# Reshaping a minibinder against a CheW-like domain

A tryptophan, the only aromatic side chain in the site, sits on a strand of the target, a CheW-like domain-containing protein from Polyangiaceae. The site also includes neighbouring strands, a glutamate and a loop rich in proline and aliphatic residues.

Target sequence: MRALVVRVRSWVCALPLAAVAETMRALDVRSLPGAPPFVRGLAVIRGAHVPVIDLAALLGVADGQRGARLVSVRVGERPLALEVDEVLGIKSLDPATLERTPPLVSQALPACVDSLGTLDGQSLALLETALLVPEAVWYFLRGAA

Starting binder sequence: NIYMRIIKIFKKVFKNFRFMTKEELEKEIAKFRKINDEDGTEQDDKDLIELMAFLRRFHKRSQ

Here is the predicted structure of the unmutated complex.
């Protein structure tokens, strides 16, 4: 499968390439009081308000830094931007190197972590973009835009 | 909380696989058994064995 590979702190993550629209430098965001901690705020991308997700916070590895890059993705027709540290490139992932999260770990990882794998010896997490933001949070975000 | 202790070790090992020797890996994995034994429960042995096997497989792949 083809994926966009990104770095978020010490984590390497893969996003299904089909879900990725574009990448860019981090933008200023309008903060949203009351949003979950992993929601950075709203940014304007191509004339639309797009929620910006602090992927480090969502993965439980936030350290007070901002990510330098945004990755714009689509969840259905809904745009979403992911704050990451670095875009490493497009890679082909061998399905044989991917495994579902083991039960003891899956309870503590965000639902968006679909599988764990390796790429060139590097550990990575494959993210399911449809599971990044719960529907209740989408509902909140619609009211804020 | 036993669960939070296990996930902390998992995250440390997962991000460092390619830099760890087999001896270092087994040292970290041994902590899972110690944590489980300290709680006096044996109900999660299947899940614990599976987690340990997962980490060993991934470590081998990262070498």
């Amino acid at each position: 499968m083809r994926a966009l590979v990104v770095r978020v702190r010490s984590w390497v993550c893969a996003l299904p390439l089909a879900a990725v629209a574009e990448t860019m430098r981090a933008l200023d965001v309008r903060s949203l009081p009351g949003a979950p901690p992993f929601v950075r705020g709203l940014a304007v991308i191509r004339g639309a308000h797009v929620p910006v997700i602090d992927l480090a916070a969502l993965l439980g590895v936030a350290d007070g830094q901002r990510g330098a890059r945004l990755v714009s993705v689509r969840v259905g027709e809904r745009p979403l931007a992911l704050e990451v540290d670095e875009v490493l490139g497009i890679k082909s992932l061998d399905p044989a190197t991917l495994e579902r999260t083991p039960p003891l770990v899956s309870q503590a990882l965000p639902a968006c972590v679909d599988s764990l794998g390796t790429l060139d010896g590097q550990s990575l997490a494959l993210l399911e973009t449809a599971l990044l933001v719960p529907e209740a949070v989408w509902y909140f975000l619609r009211g804020a835009a | 909380n036993i669960y939070m202790r296990i996930i902390k070790i998992f995250k440390k090992v997962f991000k460092n696989f390619r830099f760890m020797t087999k001896e270092e890996l087994e040292k970290e994995i041994a902590k899972f058994r110690k944590i489980n034994d300290e709680d006096g429960t044996e109900q999660d042995d299947k899940d614990l064995i599976e987690l340990m096997a997962f980490l060993r497989r991934f470590h081998k792949r990262s070498q």

The binder was a helical miniprotein of 63 residues that met the target with its first and third helices. Each round made one or two replacements in the template, meaning the best design up to that point. All structures and outcomes came from comparing computed models, and none was measured.

## Round 1: Arg57Ile and Phe58Glu

For Arg57Ile with Phe58Glu, binding was predicted to fall sharply, and the template was kept. On binder helix 3, Arg57 had formed a salt bridge with target Glu99, while Phe58 lay against Glu99, Leu116, Gly117 and Thr118. The variant could not be placed reliably. Removing a positive charge and adding a negative one beside Glu99 was plausibly unfavorable, though the two effects were not separated.

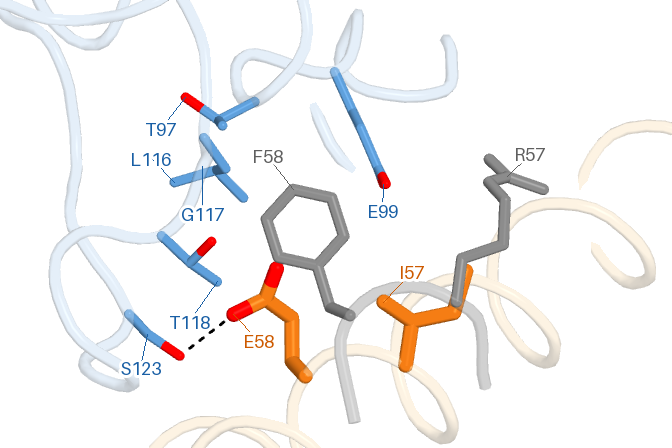
Phe58Glu and Arg57Ile, with old side chains gray, new ones orange, and target residues including Glu99, Leu116 and Thr118 blue. These views use one predicted model apiece and draw its polar contacts as dashes; the text goes by what most predictions agree on, which may be fewer bonds.

## Round 2: Lys11Thr and Leu48Asp

With Lys11Thr and Leu48Asp, the binder was expected to bind far less tightly, so both were dropped. Lys11 on helix 1 had rested against target Trp11, and Leu48 on helix 3 against target Leu104. No dependable arrangement of the complex emerged. A carboxylate is a poor partner for leucine, which may explain the loss, although the shorter threonine could also have contributed.

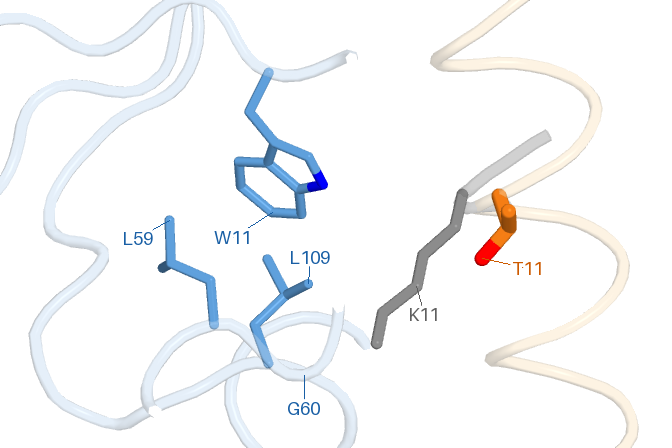
Lys11Thr beside target Trp11, Leu59, Gly60 and Leu109.

## Round 3: Phe58Tyr and Arg61Ile

Phe58Tyr with Arg61Ile destabilized the modelled complex and was not retained. The tyrosine hydrogen-bonded to the target backbone at Thr97, Glu99 and Leu116, but lost the phenylalanine's packing against Leu116. Ile61 gave up a salt bridge to target Glu99 and only grazed Thr118. New hydrogen bonds apparently did not repay these losses, perhaps because polar groups must shed water to form them.

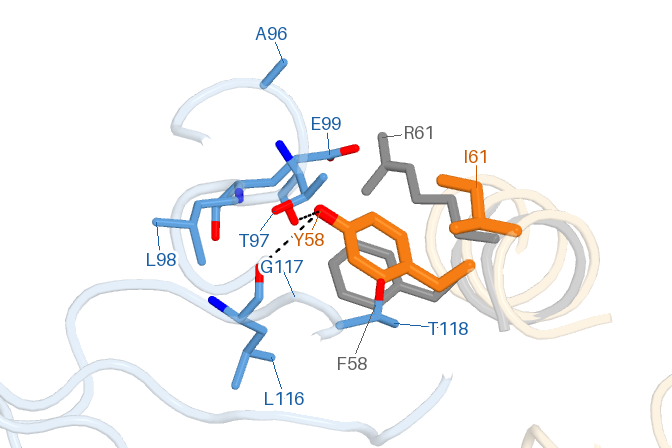
Phe58Tyr and Arg61Ile near target Thr97, Glu99, Leu116 and Thr118.

## Round 4: Glu50Leu and Phe54Asn

Glu50Leu and Phe54Asn were introduced into helix 3. The predicted outcome was a steep decline in binding, and the template stood. Glu50 had touched target Pro103, while Phe54 spanned Glu99, Pro102 and Leu116. The variant's placement was too uncertain to interpret, but a small polar amide would probably cover that largely nonpolar patch less well than a ring.

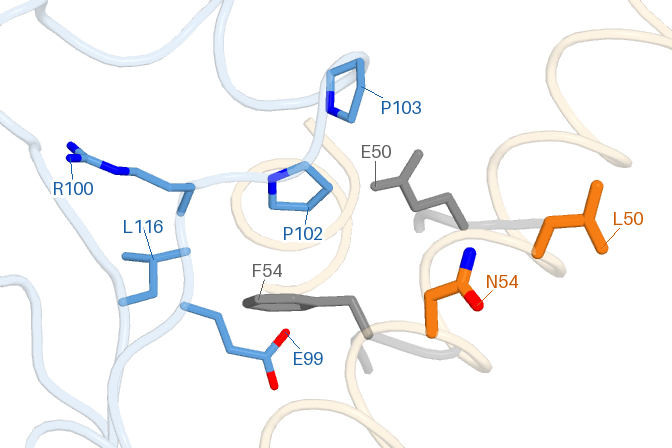
Phe54Asn and Glu50Leu, laid onto the earlier design's pose, near target Glu99, Pro102, Pro103 and Leu116.

## Round 5: Ile7Phe and Arg18Lys

Against the template, Ile7Phe with Arg18Lys was about equivalent in predicted affinity and was not adopted. Phe7 kept the isoleucine's contacts with target Val105 and Ala108 and also reached Leu109. Lys18 lost the arginine's hydrogen bond to target Gln122, and binder Lys11 left target Trp11. Gains and losses may have cancelled, or each may have been small.

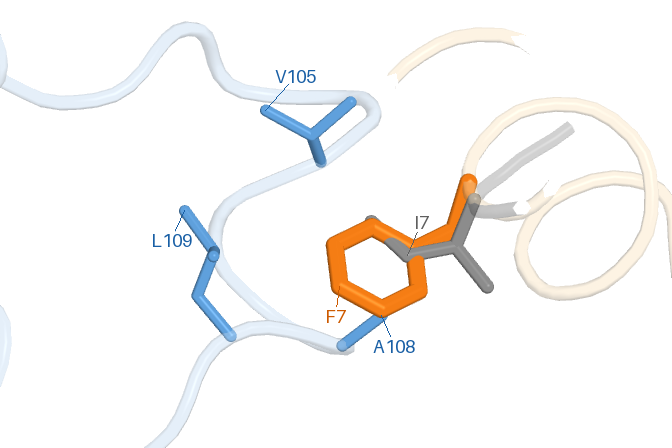
Ile7Phe beside target Val105, Ala108 and Leu109.

## Round 6: Met52Lys

For Met52Lys, binding was expected to hold, and the template stayed as it was. Neither side chain at this helix 3 position made lasting contact with the target, which probably explains why a new charge was tolerated. Binder Tyr3 shifted from target Gln107 to Leu104 without evident benefit.

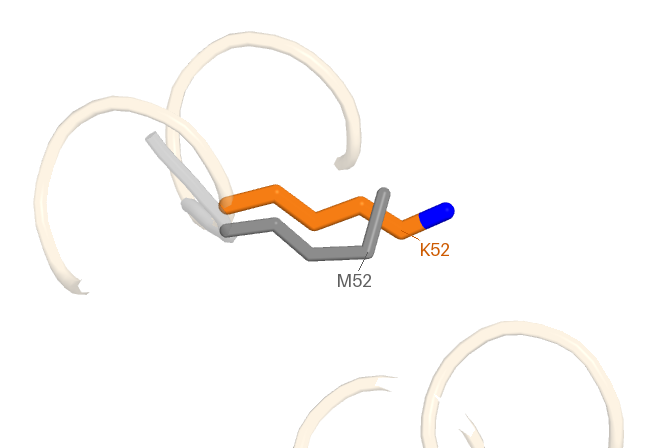
Met52Lys, with no target residue close enough to be drawn.

## Round 7: Lys15Trp

With Lys15Trp, the binder was expected to bind more tightly, and this variant became the template. The lysine on helix 1 had leaned on target Ser10. The tryptophan instead spread across target Trp11, Val12, Ser123, Leu124 and Ala125, suggesting that a broad, rigid ring covered these strands better than a flexible charged chain. Elsewhere, binder Arg61 gained a hydrogen bond to the backbone of target Thr97, while Lys11 loosened from target Trp11.

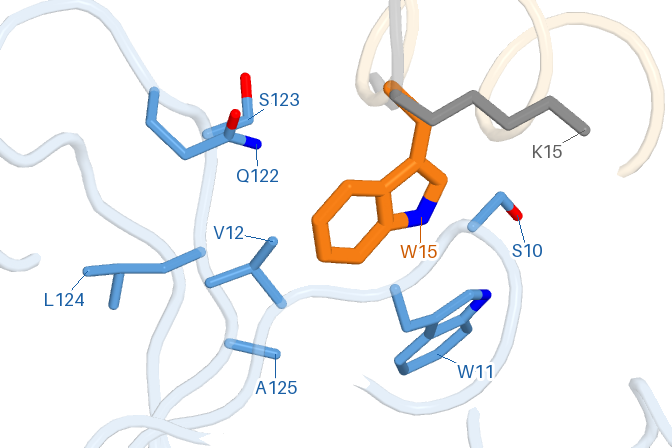
Lys15Trp near target Ser10, Trp11, Val12, Ser123, Leu124 and Ala125.

## Round 8: Lys11Leu and Phe58Met

Lys11Leu with Phe58Met stabilized the predicted complex, and both were carried forward. Leu11, like the lysine, only brushed target Trp11 and Leu109. Met58 stayed against target Glu99 and Gly117 but gave up Leu116 and Thr118, so the local contacts did not explain the gain. The helices may have settled more favorably, since binder Phe10 now met target Pro102, Phe17 met Thr118, and Arg18 lay against Gln122.

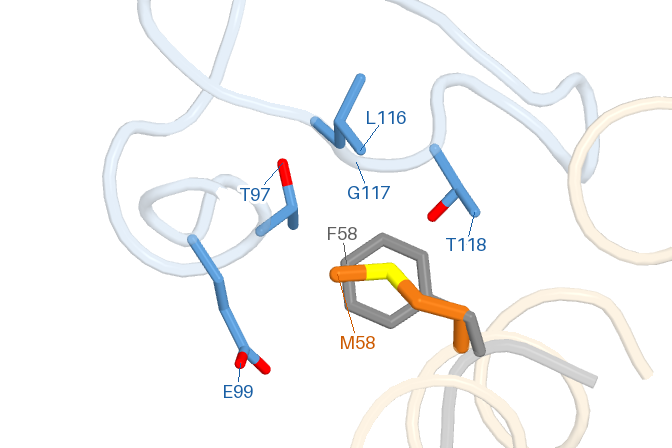
Phe58Met near target Glu99, Leu116, Gly117 and Thr118.

## Round 9: Ile7Leu and Phe17Leu

Ile7Leu and Phe17Leu were made in helix 1. The computed outcome was an improvement in binding, and the pair entered the template. Leu7 retained target Val105 and Ala108 and added Leu109, while Leu17 left target Thr118 and only skimmed Ser123. Binder Leu11 also closed onto target Trp11. A snugger nonpolar fit is a reasonable explanation, but neither replacement could be credited alone.

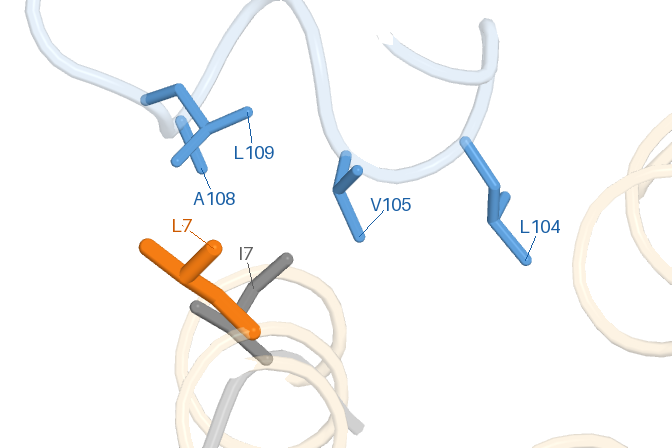
Ile7Leu beside target Leu104, Val105, Ala108 and Leu109.

## Round 10: Phe10Leu

Compared with the template, Phe10Leu was roughly equal in predicted binding and was set aside. The binder's ring had reached target Pro102, Val105 and Leu116, whereas leucine reached only Val105. New contacts elsewhere may have compensated, with binder Met4 meeting target Ala108, Ile6 meeting Val105, and Asp44 meeting Leu104.

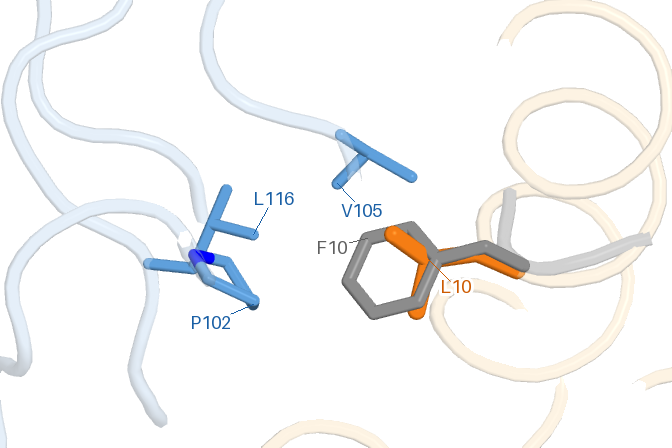
Phe10Leu beside target Pro102, Val105 and Leu116.

## Round 11: Phe10Ile and Arg61Val

For Phe10Ile with Arg61Val, binding was predicted to fall, and neither was kept. Ile10 touched only target Val105, from which binder Leu7 and Leu51 both withdrew. Val61 lost the salt bridge to target Glu99 and scarcely reached Thr118. Both new residues branch close to the backbone, which may have suited these helices and their packing poorly.

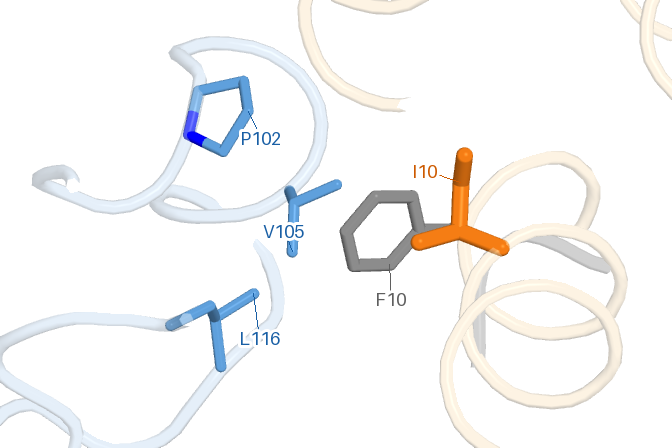
Phe10Ile beside target Pro102, Val105 and Leu116.

## Round 12: Gln43Glu

With Gln43Glu, the binder was expected to bind about as tightly as before, so the glutamine stayed. It had made only glancing contact with target Leu104 from helix 3, and the glutamate found no stable partner on the target. The position seemed too peripheral for this charge to matter.

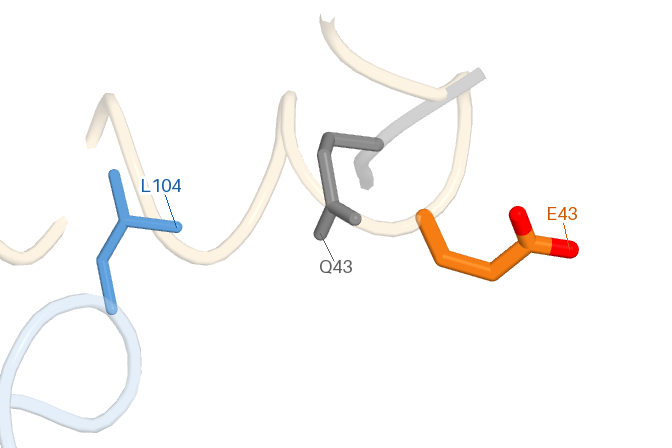
Gln43Glu near target Leu104.

## Round 13: Tyr3Phe

Tyr3Phe left the predicted stability of the complex essentially unchanged and was not taken up. Both rings, near the start of helix 1, rested on target Leu104, and no other contact changed. The tyrosine hydroxyl therefore appeared to contribute little.

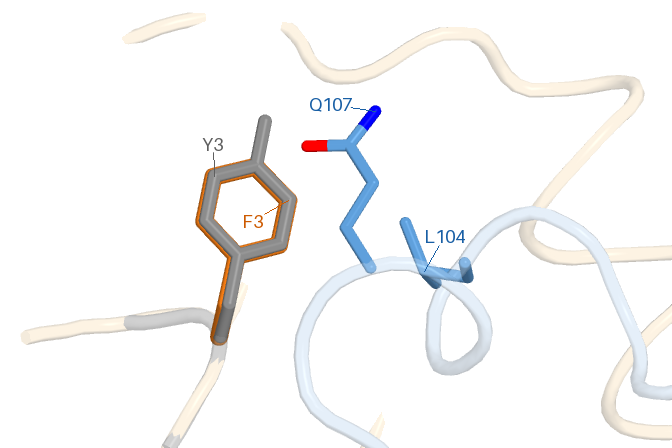
Tyr3Phe near target Leu104 and Gln107.

## Round 14: Phe10Leu and Arg61Leu

Phe10Leu was next combined with Arg61Leu. The prediction was no real change in binding, and the template remained. Leu10 again touched only target Val105, while Leu61 exchanged the Glu99 salt bridge for packing against target Thr97 and Thr118. Because Phe10Leu alone had been neutral, the bridge seemed replaceable by a side chain that packed well, which isoleucine and valine had not done here.

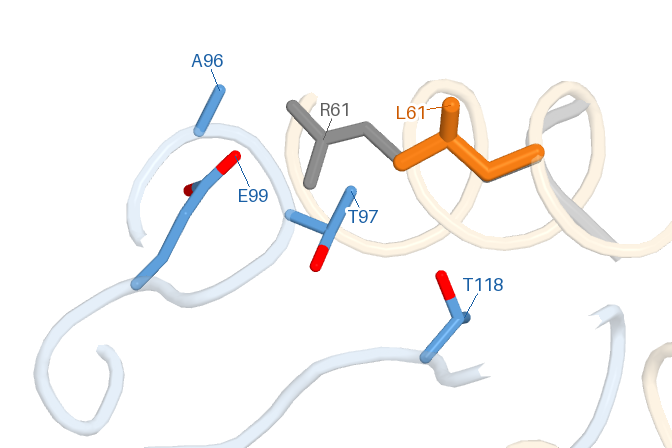
Arg61Leu near target Ala96, Thr97, Glu99 and Thr118.

## Round 15: Leu51Trp and Ser62Leu

Relative to the template, Leu51Trp with Ser62Leu was weaker in predicted binding and was discarded. Trp51 met target Pro102, Leu104 and Val105, just as leucine had. Leu62 reached target Thr118, Gly121 and Gln122, where serine had only grazed Gly121. However, binder Ile6, Leu7 and Phe10 lost contact with target Leu104, Val105 and Pro102, respectively, suggesting that the added bulk eased helix 1 away from the loop.

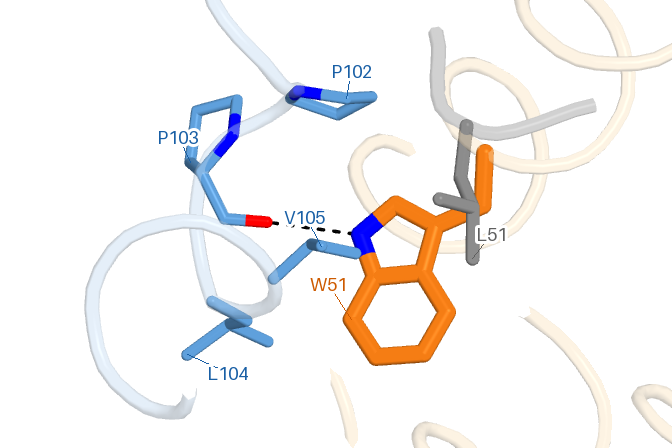
Leu51Trp beside target Pro102, Pro103, Leu104 and Val105.

## Round 16: Trp15Phe and Asp47Asn

For Trp15Phe with Asp47Asn, binding was predicted to hold, and the template was retained. Phe15 preserved contact with target Trp11, Val12, Ser123 and Leu124, trading Ala125 for target Ser10. Asn47 stayed on target Leu104 and added Pro103. A smaller ring seemed sufficient over the strands, and the charge at binder position 47 appeared dispensable.

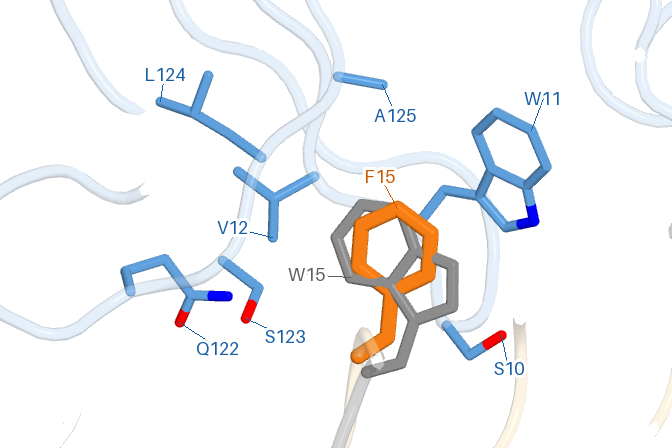
Trp15Phe near target Ser10, Trp11, Val12, Ser123 and Leu124.

## Round 17: Tyr3Phe and Leu51Tyr

With Tyr3Phe and Leu51Tyr, the binder was expected to bind much less tightly, and the pair was rejected. Phe3 still lay on target Leu104 and had been neutral alone, which pointed to Leu51Tyr. Tyr51 kept the leucine's partners, target Pro102, Leu104 and Val105, yet binder Ile6, Leu7 and Phe10 lost the same loop contacts as in round 15. A large ring here probably crowded out its neighbours.

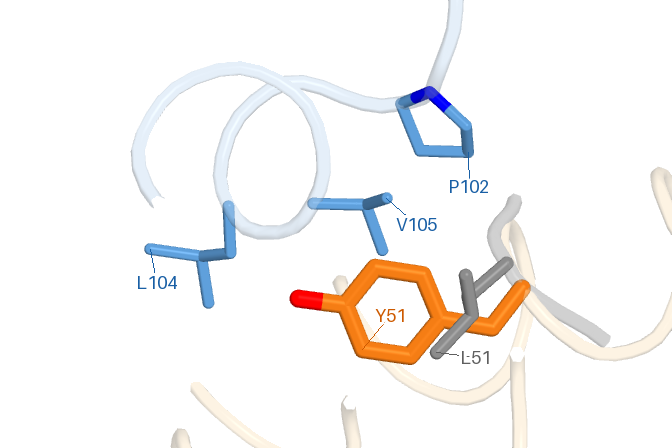
Leu51Tyr beside target Pro102, Leu104 and Val105.

## Round 18: Asn36Val and Asp45Lys

Asn36Val with Asp45Lys stabilized the modelled complex, and both joined the template. Neither original residue had held a contact with the target. Val36 on helix 2 only brushed target Leu104, and Lys45 on helix 3 remained out of contact, so direct interactions explained little. The effect may have been indirect, as binder Asp44 now met target Leu104 and Asp47 met Pro103, while Glu50 no longer sat near the like charge of target Glu99.

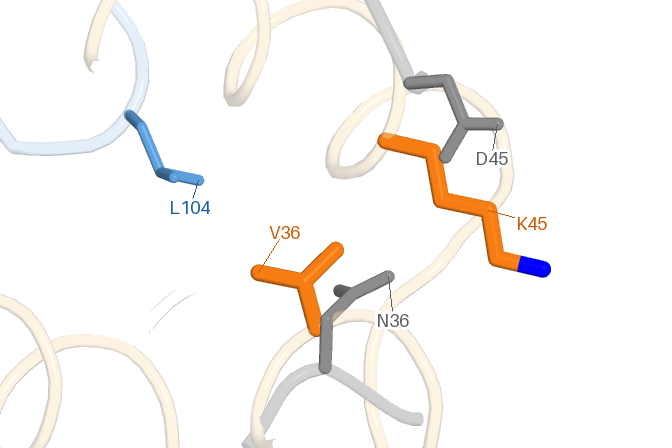
Asn36Val and Asp45Lys, shown with target Leu104.

## Round 19: Trp15Phe and Ala30Glu

Against the new template, Trp15Phe with Ala30Glu was about equivalent in predicted affinity, and neither was adopted. Phe15 lost target Ala125 but still covered target Trp11, Val12, Ser123 and Leu124. Position 30 on helix 2 made no lasting target contact in either form. Again, either aromatic side chain seemed to serve at position 15.

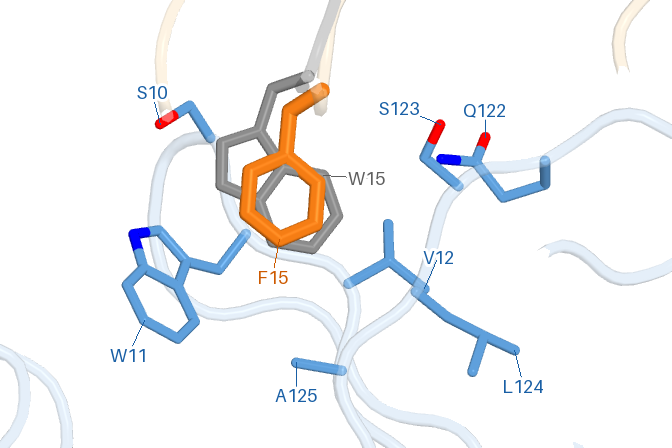
Trp15Phe near target Trp11, Val12, Ser123, Leu124 and Ala125.

## The resulting design

The best design overall was the template from round 18, which carried Ile7Leu, Lys11Leu, Lys15Trp, Phe17Leu, Asn36Val, Asp45Lys and Phe58Met. It was predicted to bind far better than the start, and its interface was modelled with confidence.

Final binder sequence: NIYMRILKIFLKVFWNLRFMTKEELEKEIAKFRKIVDEDGTEQDKKDLIELMAFLRRMHKRSQ

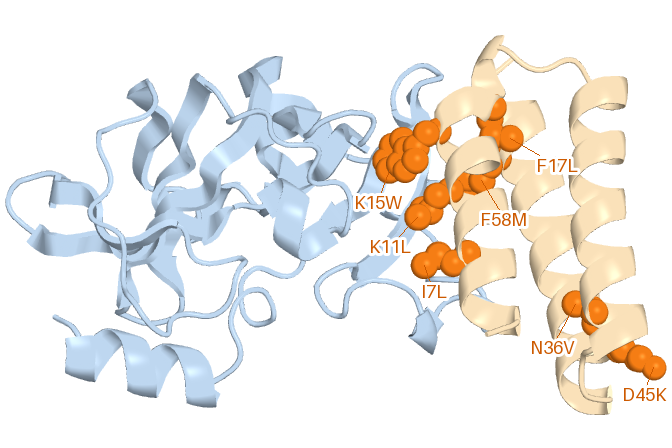
The whole final complex, with the target pale blue, the binder pale orange, and side chains that differ from the start as orange spheres.

## What this target wants from a binder

On helix 1, the predictions favored an aromatic residue at position 15, tryptophan or phenylalanine, over target Trp11, Val12 and Leu124. They also favored nonpolar side chains at positions 7, 10 and 11, with either phenylalanine or leucine serving at 10. Binder Phe14, never varied, lay against target Leu116 and Leu124 and made a backbone hydrogen bond to Ser123, while Arg18 hydrogen-bonded to Gln122.

On helix 3, the favored designs kept Leu48 and Leu51 against the target loop around Leu104, Phe54 over Pro102 and Leu116, and methionine at 58 beside Gly117. Arg57 and Arg61 paired with target Glu99, although leucine was tolerated at 61.

The predictions argued against large rings at position 51. From paired replacements only, they also disfavored acidic or polar residues at 48, 54 and 58, the loss of Arg57, isoleucine at 10, and isoleucine or valine at 61. Extra contacts at a single position did not guarantee better predicted binding, and the favored side chains were those that let both helices rest on the target together.